The target is a RidA family protein from a Gemmatimonadota bacterium.

Target sequence: MARRRRRRLKFVQARLERLSGNQCVARVHLEEAPYGCYVGSAVVGGGPDEDGLLATARATAAALMQAVGMDHSLKVHGVKLFEAFGQSAVLVQIGAKLRARAQALIGFCVAGTDPARAAALAVLNATNRALDIG

Starting binder: MKKLSDEERKENFKKSLKELGLYEDVKKETREFVKETNQDLVSALQSVLYDYGLEVDEDGSVVRAKYINSEFQAARIAKAIEGLGIKDQ

Predicted complex (target, then binder):
């Protein structure tokens, strides 16, 4: 069995803060040994409870695009918080253009007590294999 | 009759991975992936299986990967994690 070396991105932090008005800004920090540092941000406003999750997912996509380069496109189409079997989970839907190929990606992460973190991790879940990273 | 139960899918995962001789390796590497990346167990197991060219089918069994972006793969992996006996941090 051949083993490929794949890049591994470490999730460091997702931070969500409210700006003046009804806007949320999210910042997501990813790292890659030895010196990769990728910070994405996104602003979303005017909506209900899921605005922070959408902002976080979009910030994660932005950080990923820094890591993988400008010939890729990741557009977060939606984020949904679900409750199932006594647990909350975050689902993300991403439209991806990766080099010459368009793909629809779905990501998933159990929310626990930190749904913003789960939104970031759901984006990584959706994209890890499609971007050939870990 | 119906589809396999969650317990049947979990057992199929465990058995098929053991038949490949990879059960302990995948379990260990999934734990290491979480430690290295701070990602969740579903992402970790999916990534480790992908490195071996593997995925989980609808019956819970480990098979050669055909598609890396099946929309149902995360749900199948969530069930497979129970078969590994790995707990979240």
């Amino acid at each position: 069995m051949a083993r490929r070396r794949r890049r591994r991105l470490k999730f460091v932090q997702a931070r969500l803060e409210r700006l003046s008005g009804n806007q949320c800004v999210a910042r997501v920090h990813l790292e890659e040994a030895p010196y990769g540092c990728y910070v994405g941000s996104a602003v979303v406003g005017g909506g209900p409870d899921e605005d922070g999750l959408l902002a976080t997912a979009r910030a994660t996509a932005a950080a990923l695009m820094q890591a993988v380069g400008m010939d890729h496109s990741l557009k977060v189409h939606g984020v949904k918080l679900f409750e199932a079997f006594g647990q909350s989970a975050v689902l993300v839907q991403i439209g991806a253009k990766l080099r010459a190929r368009a793909q629809a990606l779905i990501g998933f992460c159990v929310a626990g007590t930190d749904p913003a973190r789960a939104a970031a991790l759901a984006v990584l879940n959706a994209t890890n294999r499609a971007l050939d990273i870990g | 009759m119906k589809k396999l139960s969650d317990e049947e899918r979990k057992e199929n995962f465990k058995k098929s991975l053991k038949e490949l001789g990879l059960y302990e390796d995948v379990k260990k590497e999934t734990r290491e992936f979480v430690k290295e990346t701070n990602q969740d167990l579903v992402s970790a197991l999916q990534s480790v299986l992908y490195d071996y060219g593997l995925e989980v089918d609808e019956d819970g069994s480990v098979v050669r990967a055909k598609y890396i972006n099946s929309e149902f793969q995360a749900a199948r992996i969530a069930k497979a994690i129970e078969g590994l006996g790995i707990k979240d941090q």

Every structure and effect described here comes from a computational prediction of the interface, not from measurement.

## Variant 1: positions 71 and 75

Glu71→Ile with Ala75→Phe is predicted to stabilize the complex. Neither original residue, both in binder helix 4, has a steady partner. Ile71 now rests against target Leu91 and Ile106, and Phe75 against target Phe82 and Phe108. Covering this hydrophobic patch probably outweighs the contacts that binder Glu29 and Tyr52 lose with target Arg3. Both edits enter the baseline.

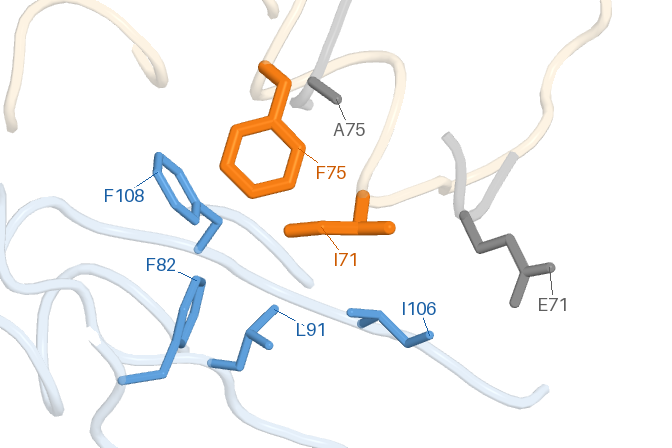
Glu71→Ile and Ala75→Phe beside target Phe82, Leu91, Ile106 and Phe108, with old side chains gray, new ones orange and target residues blue. These views use one predicted model apiece and draw its polar contacts as dashes; a bond that most other predictions lack is treated as absent in the text.

## Variant 2: positions 36, 37 and 40

Together, Glu36→Asn, Thr37→Val and Asp40→Ala greatly weaken the predicted interaction and are discarded. In the baseline, binder Glu36 forms a salt bridge with target Arg8, Thr37 shares a backbone hydrogen bond with target Phe11, and Asp40 touches target Cys109. The variant cannot be placed reliably, suggesting that this stretch needs some of its polar side chains.

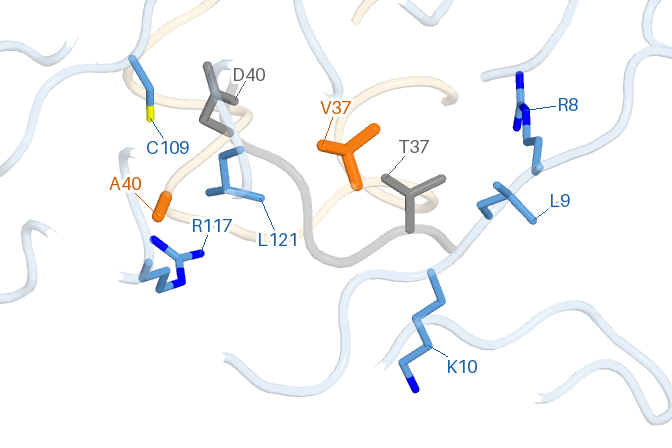
Thr37→Val and Asp40→Ala, overlaid on the earlier pose, near target Arg8, Leu9 and Cys109.

## Variant 3: positions 20, 33 and 44

Leu20→Ile, Phe33→Tyr and Ala44→Val give a predicted regression from the baseline. Tyr33 keeps the ring's contacts with target Arg8 and Gly134 and adds target Arg6, while the other positions have no steady partner before or after. The contacts do not explain the loss, and the edits are dropped.

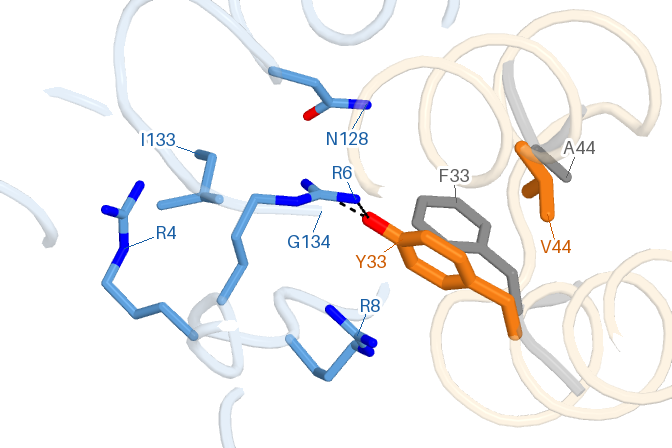
Phe33→Tyr and Ala44→Val near target Arg6, Arg8 and Gly134.

## Variant 4: position 75

Phe75→Met leaves the modelled complex about as stable as before. Methionine still meets target Phe82 and trades target Phe108 for Phe85, so this aromatic patch seems to accept a flexible hydrophobic chain as well as a ring. Phe75 stays.

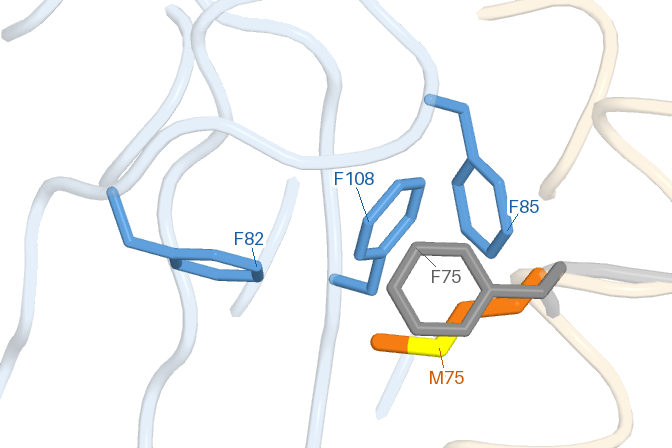
Phe75→Met beside target Phe82, Phe85 and Phe108.

## Variant 5: position 74

Ala74→Tyr strengthens the predicted interaction. From helix 4, alanine reaches only target Phe108. Tyrosine also lies against target Cys109 and Asn125 and hydrogen-bonds to the backbone of target Val110. The ring plausibly fills spare room while its hydroxyl anchors it. Tyr74 joins the baseline.

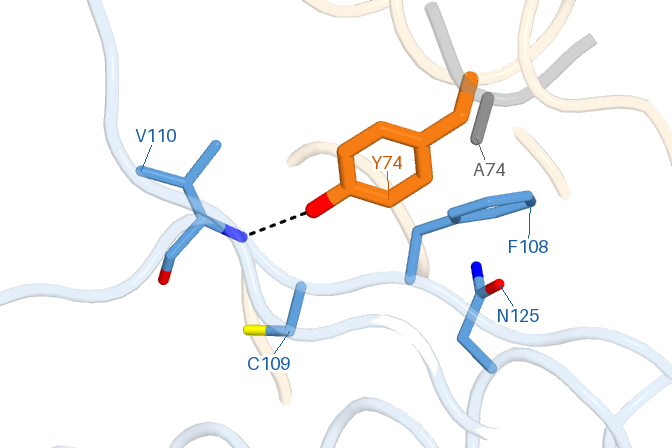
Ala74→Tyr among target Phe108, Cys109, Val110 and Asn125.

## Variant 6: positions 37, 47 and 75

Thr37→Phe, Ser47→Tyr and Phe75→Val fall far below the baseline in predicted binding and are rejected. Beforehand, Thr37 sits against target Arg8 and Leu9, Ser47 grazes target Asn128, and Phe75 meets target Phe85. The new rings may crowd the interface and valine may reach too little, but without a dependable bound structure the cause stays open.

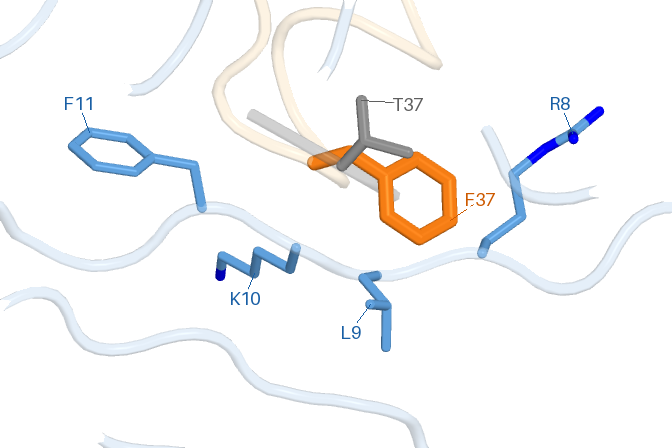
Thr37→Phe near target Arg8, Leu9, Lys10 and Phe11.

## Variant 7: position 68

Ile68→Ser leaves the computed stability of the complex essentially unchanged. In this binder loop, isoleucine touches target Arg129 and hydrogen-bonds to it through the backbone. Serine keeps neither contact, so both appear dispensable. The baseline retains Ile68.

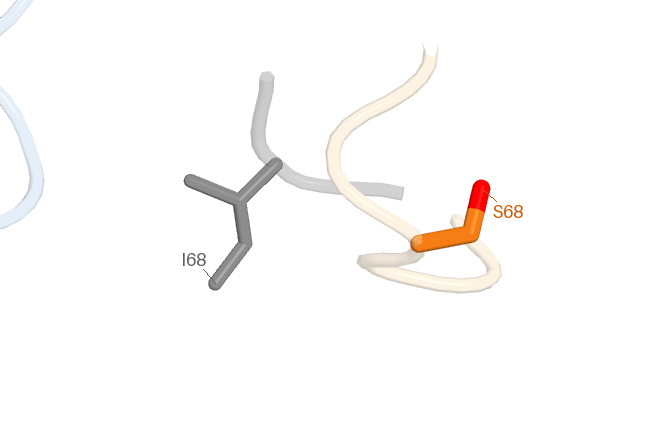
Ile68→Ser, with the old binder overlaid on the new pose and no target residue close enough to draw.

## Variant 8: positions 33 and 43

Phe33→Ile with Ser43→Pro sharply weakens the modelled interaction, and neither is kept. Ile33 holds on to target Arg8 but loses target Gly134. Pro43 lacks the hydroxyl for serine's hydrogen bond to target Asn125 and may also distort binder helix 3. Either edit could be responsible.

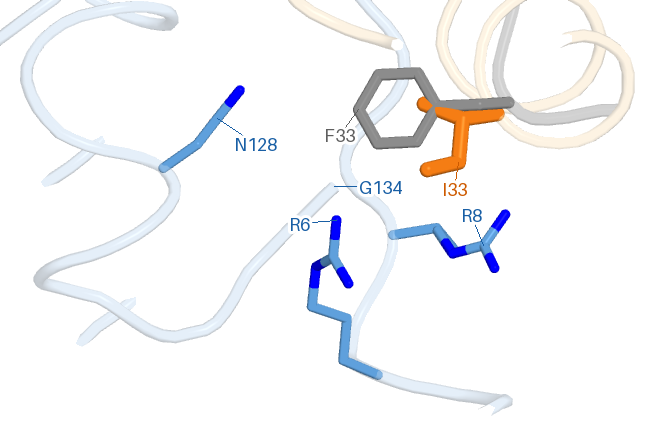
Phe33→Ile near target Arg6, Arg8, Asn128 and Gly134.

## Variant 9: positions 51, 69 and 71

Asp51→His, Asn69→Trp and Ile71→Ala produce a large predicted regression, so the baseline stands. No trustworthy complex emerges. The edits remove the charge that pairs with target Arg6, put a bulky ring where Asn69 skims target Ile106, and shorten the side chain lying on target Phe108. Any of these might contribute.

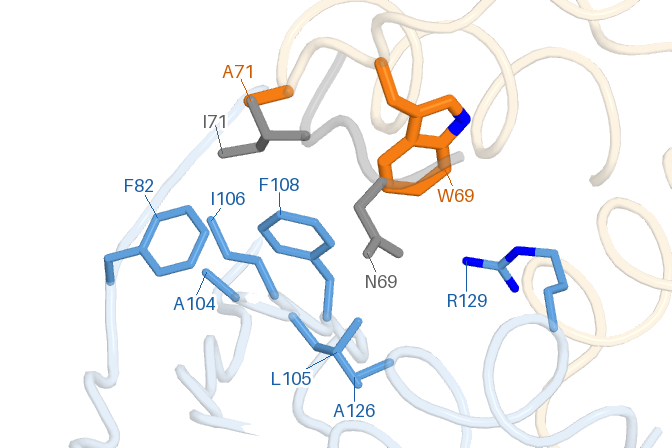
Asn69→Trp and Ile71→Ala, overlaid on the earlier pose, near target Phe82, Ile106, Phe108 and Arg129.

## Variant 10: position 1

Met1→Phe makes little difference to the predicted stability of the complex. Neither residue at the binder's amino terminus steadily engages the target, which probably explains the indifference. The edit is not adopted.

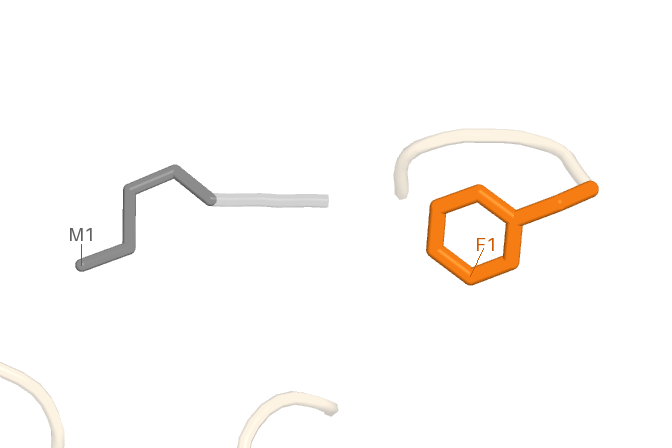
Met1→Phe, with the old binder overlaid on the new pose and no target residue within drawing range.

## Variant 11: position 52

Tyr52→Phe leaves the predicted interaction about as strong as before. Tyrosine, in helix 3, touches target Met1 and Arg3, whereas phenylalanine has no lasting contact. This hold on the target's amino terminus seems to add little. Tyr52 remains.

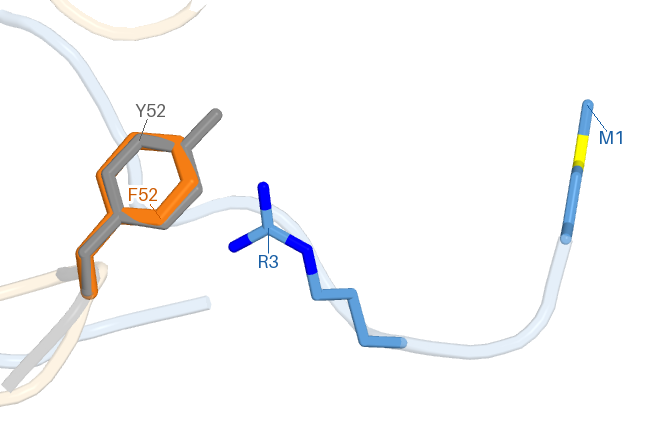
Tyr52→Phe near target Met1 and Arg3.

## Variant 12: position 51

Asp51→Leu is a large predicted step back from the baseline and is dropped. Aspartate, in helix 3, lies against target Arg3 and forms a salt bridge with target Arg6. With leucine, similar in shape but uncharged, the binder finds no reliable placement. A negative charge thus appears important beside these arginines, consistent with the earlier variant containing His51.

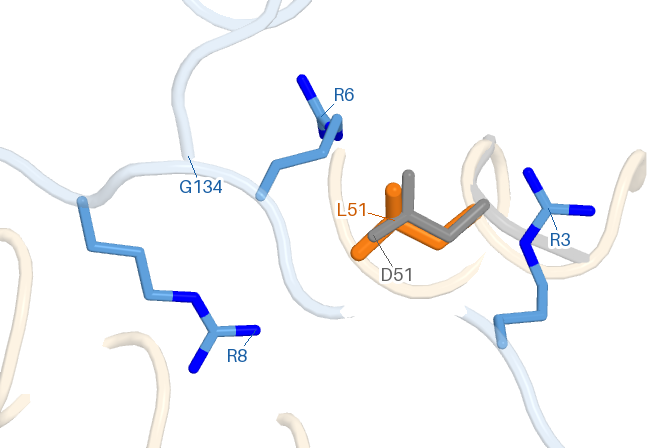
Asp51→Leu, overlaid on the earlier pose, near target Arg3, Arg6 and Arg8.

## Variant 13: positions 33, 43 and 69

Phe33→Pro, Ser43→Ala and Asn69→Asp are predicted to destabilize the complex severely and are set aside. The bound arrangement becomes uncertain. The edits remove the ring against target Arg8 and Gly134 and the hydroxyl bonded to target Asn125, and add a charge near target Ile106. Proline may also disrupt binder helix 2, but these effects cannot be separated.

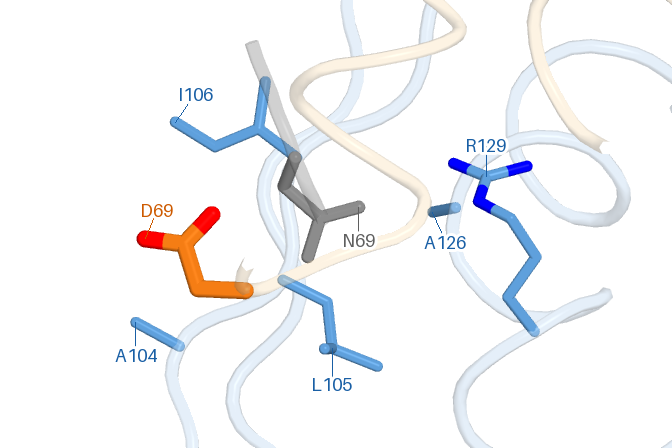
Asn69→Asp, overlaid on the earlier pose, near target Ile106, Ala126 and Arg129.

## Variant 14: position 40

Asp40→Glu greatly weakens the computed interaction. The loop aspartate sits against target Cys109, while the glutamate variant has no convincing docked position. Because the charge is preserved, the extra methylene probably upsets a close fit or the loop's shape. Asp40 is retained.

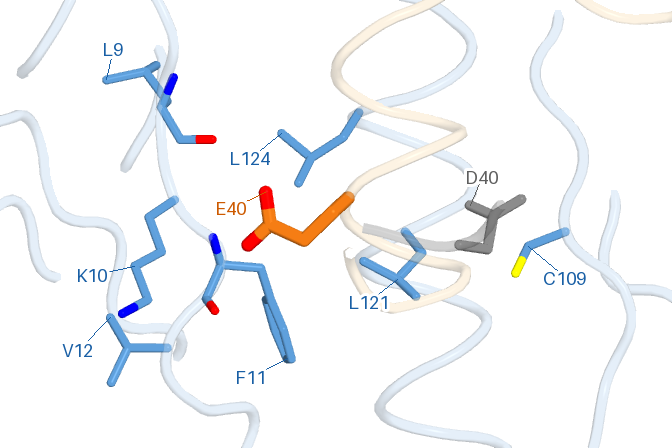
Asp40→Glu, overlaid on the earlier pose, near target Phe11, Cys109, Leu121 and Leu124.

## Variant 15: positions 47, 64 and 65

Ser47→Thr, Arg64→Lys and Ala65→Thr improve on the baseline's predicted binding. Where serine only brushes target Asn128, Thr47 hydrogen-bonds to it, perhaps because branching orients the hydroxyl. Positions 64 and 65 still lack steady target contacts, but nearby binder Tyr67 and Asn69 now meet target Arg129 and Phe108, respectively. No single edit can take the credit, and all three are carried forward.

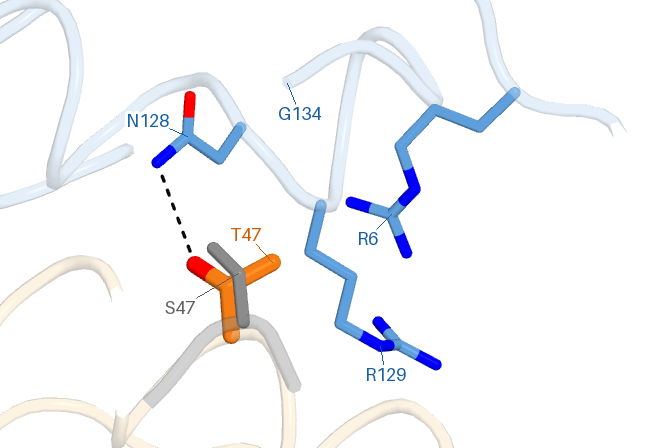
Ser47→Thr near target Arg6, Asn128, Arg129 and Gly134.

## Variant 16: position 29

Glu29→Arg leaves the complex's predicted stability about the same. Glutamate has no steady partner in the baseline, and arginine brings a like charge close to target Arg3. Any repulsion at this helix 2 site seems to cost little. Glu29 stays.

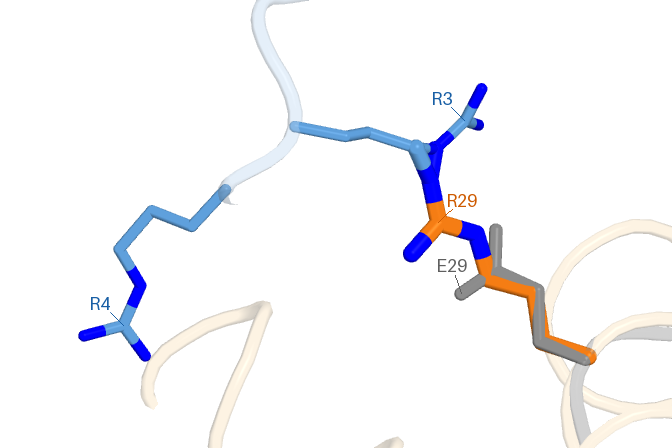
Glu29→Arg near target Arg3 and Arg4.

## Variant 17: positions 36 and 39

Glu36→Asn with Gln39→Arg weakens the predicted interaction and is not kept. Asn36 gives up the salt bridge to target Arg8 and only grazes target Lys10. Arg39 preserves glutamine's contact with target Leu124 and hydrogen bond to target Asn128. The lost bridge is the likelier cause, although added positive charge may also hurt.

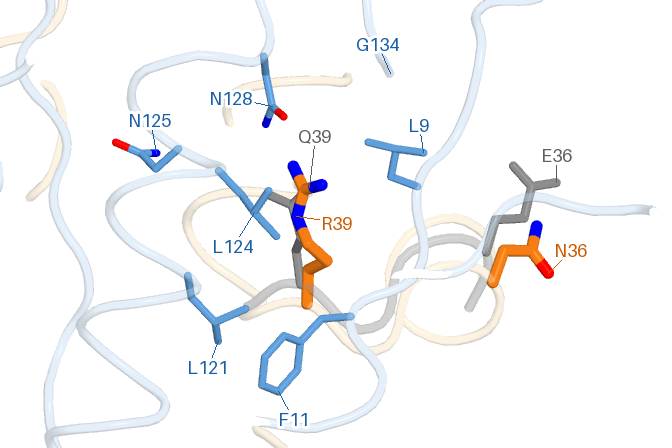
Glu36→Asn and Gln39→Arg near target Leu9, Leu124 and Asn128.

## The resulting design

The best design is variant 15, predicted to bind far better than the start. It carries Ser47→Thr, Arg64→Lys, Ala65→Thr, Glu71→Ile, Ala74→Tyr and Ala75→Phe.

Final binder: MKKLSDEERKENFKKSLKELGLYEDVKKETREFVKETNQDLVSALQTVLYDYGLEVDEDGSVVKTKYINSIFQYFRIAKAIEGLGIKDQ

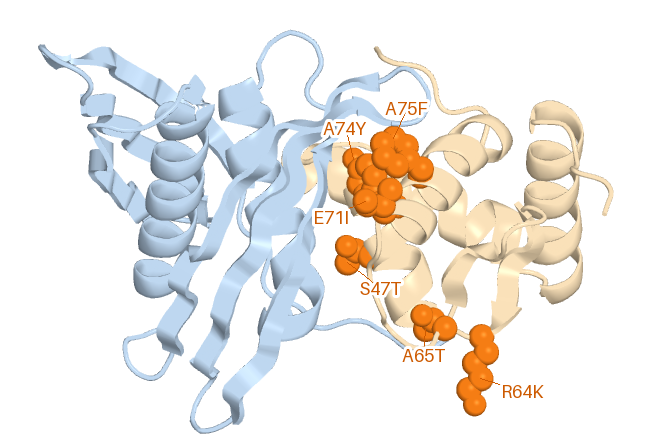
The final complex, with the target pale blue, the binder pale orange and side chains that differ from the start as orange spheres.

The predictions favor hydrophobic side chains at binder positions 71 and 75, covering target Phe82, Phe85 and Phe108, with phenylalanine or methionine serving at 75. Beside them, they favor a tyrosine at 74 that bonds to the backbone of target Val110.

Elsewhere, the favored design pairs binder Asp51 and Glu36 with target Arg6 and Arg8, and lays binder Phe33 against target Arg8 and Gly134. Polar binder residues supply hydrogen bonds: Thr37 and Asn38 to the backbone of target Phe11, Gln39 and Thr47 to target Asn128, and Ser43, Gln46 and Asn69 to target Asn125.

The clearest changes to avoid are making binder Asp51 hydrophobic and lengthening binder Asp40. Prolines in the contacting helices and large rings at binder positions 37, 47 and 69 also appear disfavored, though they occur only alongside other edits.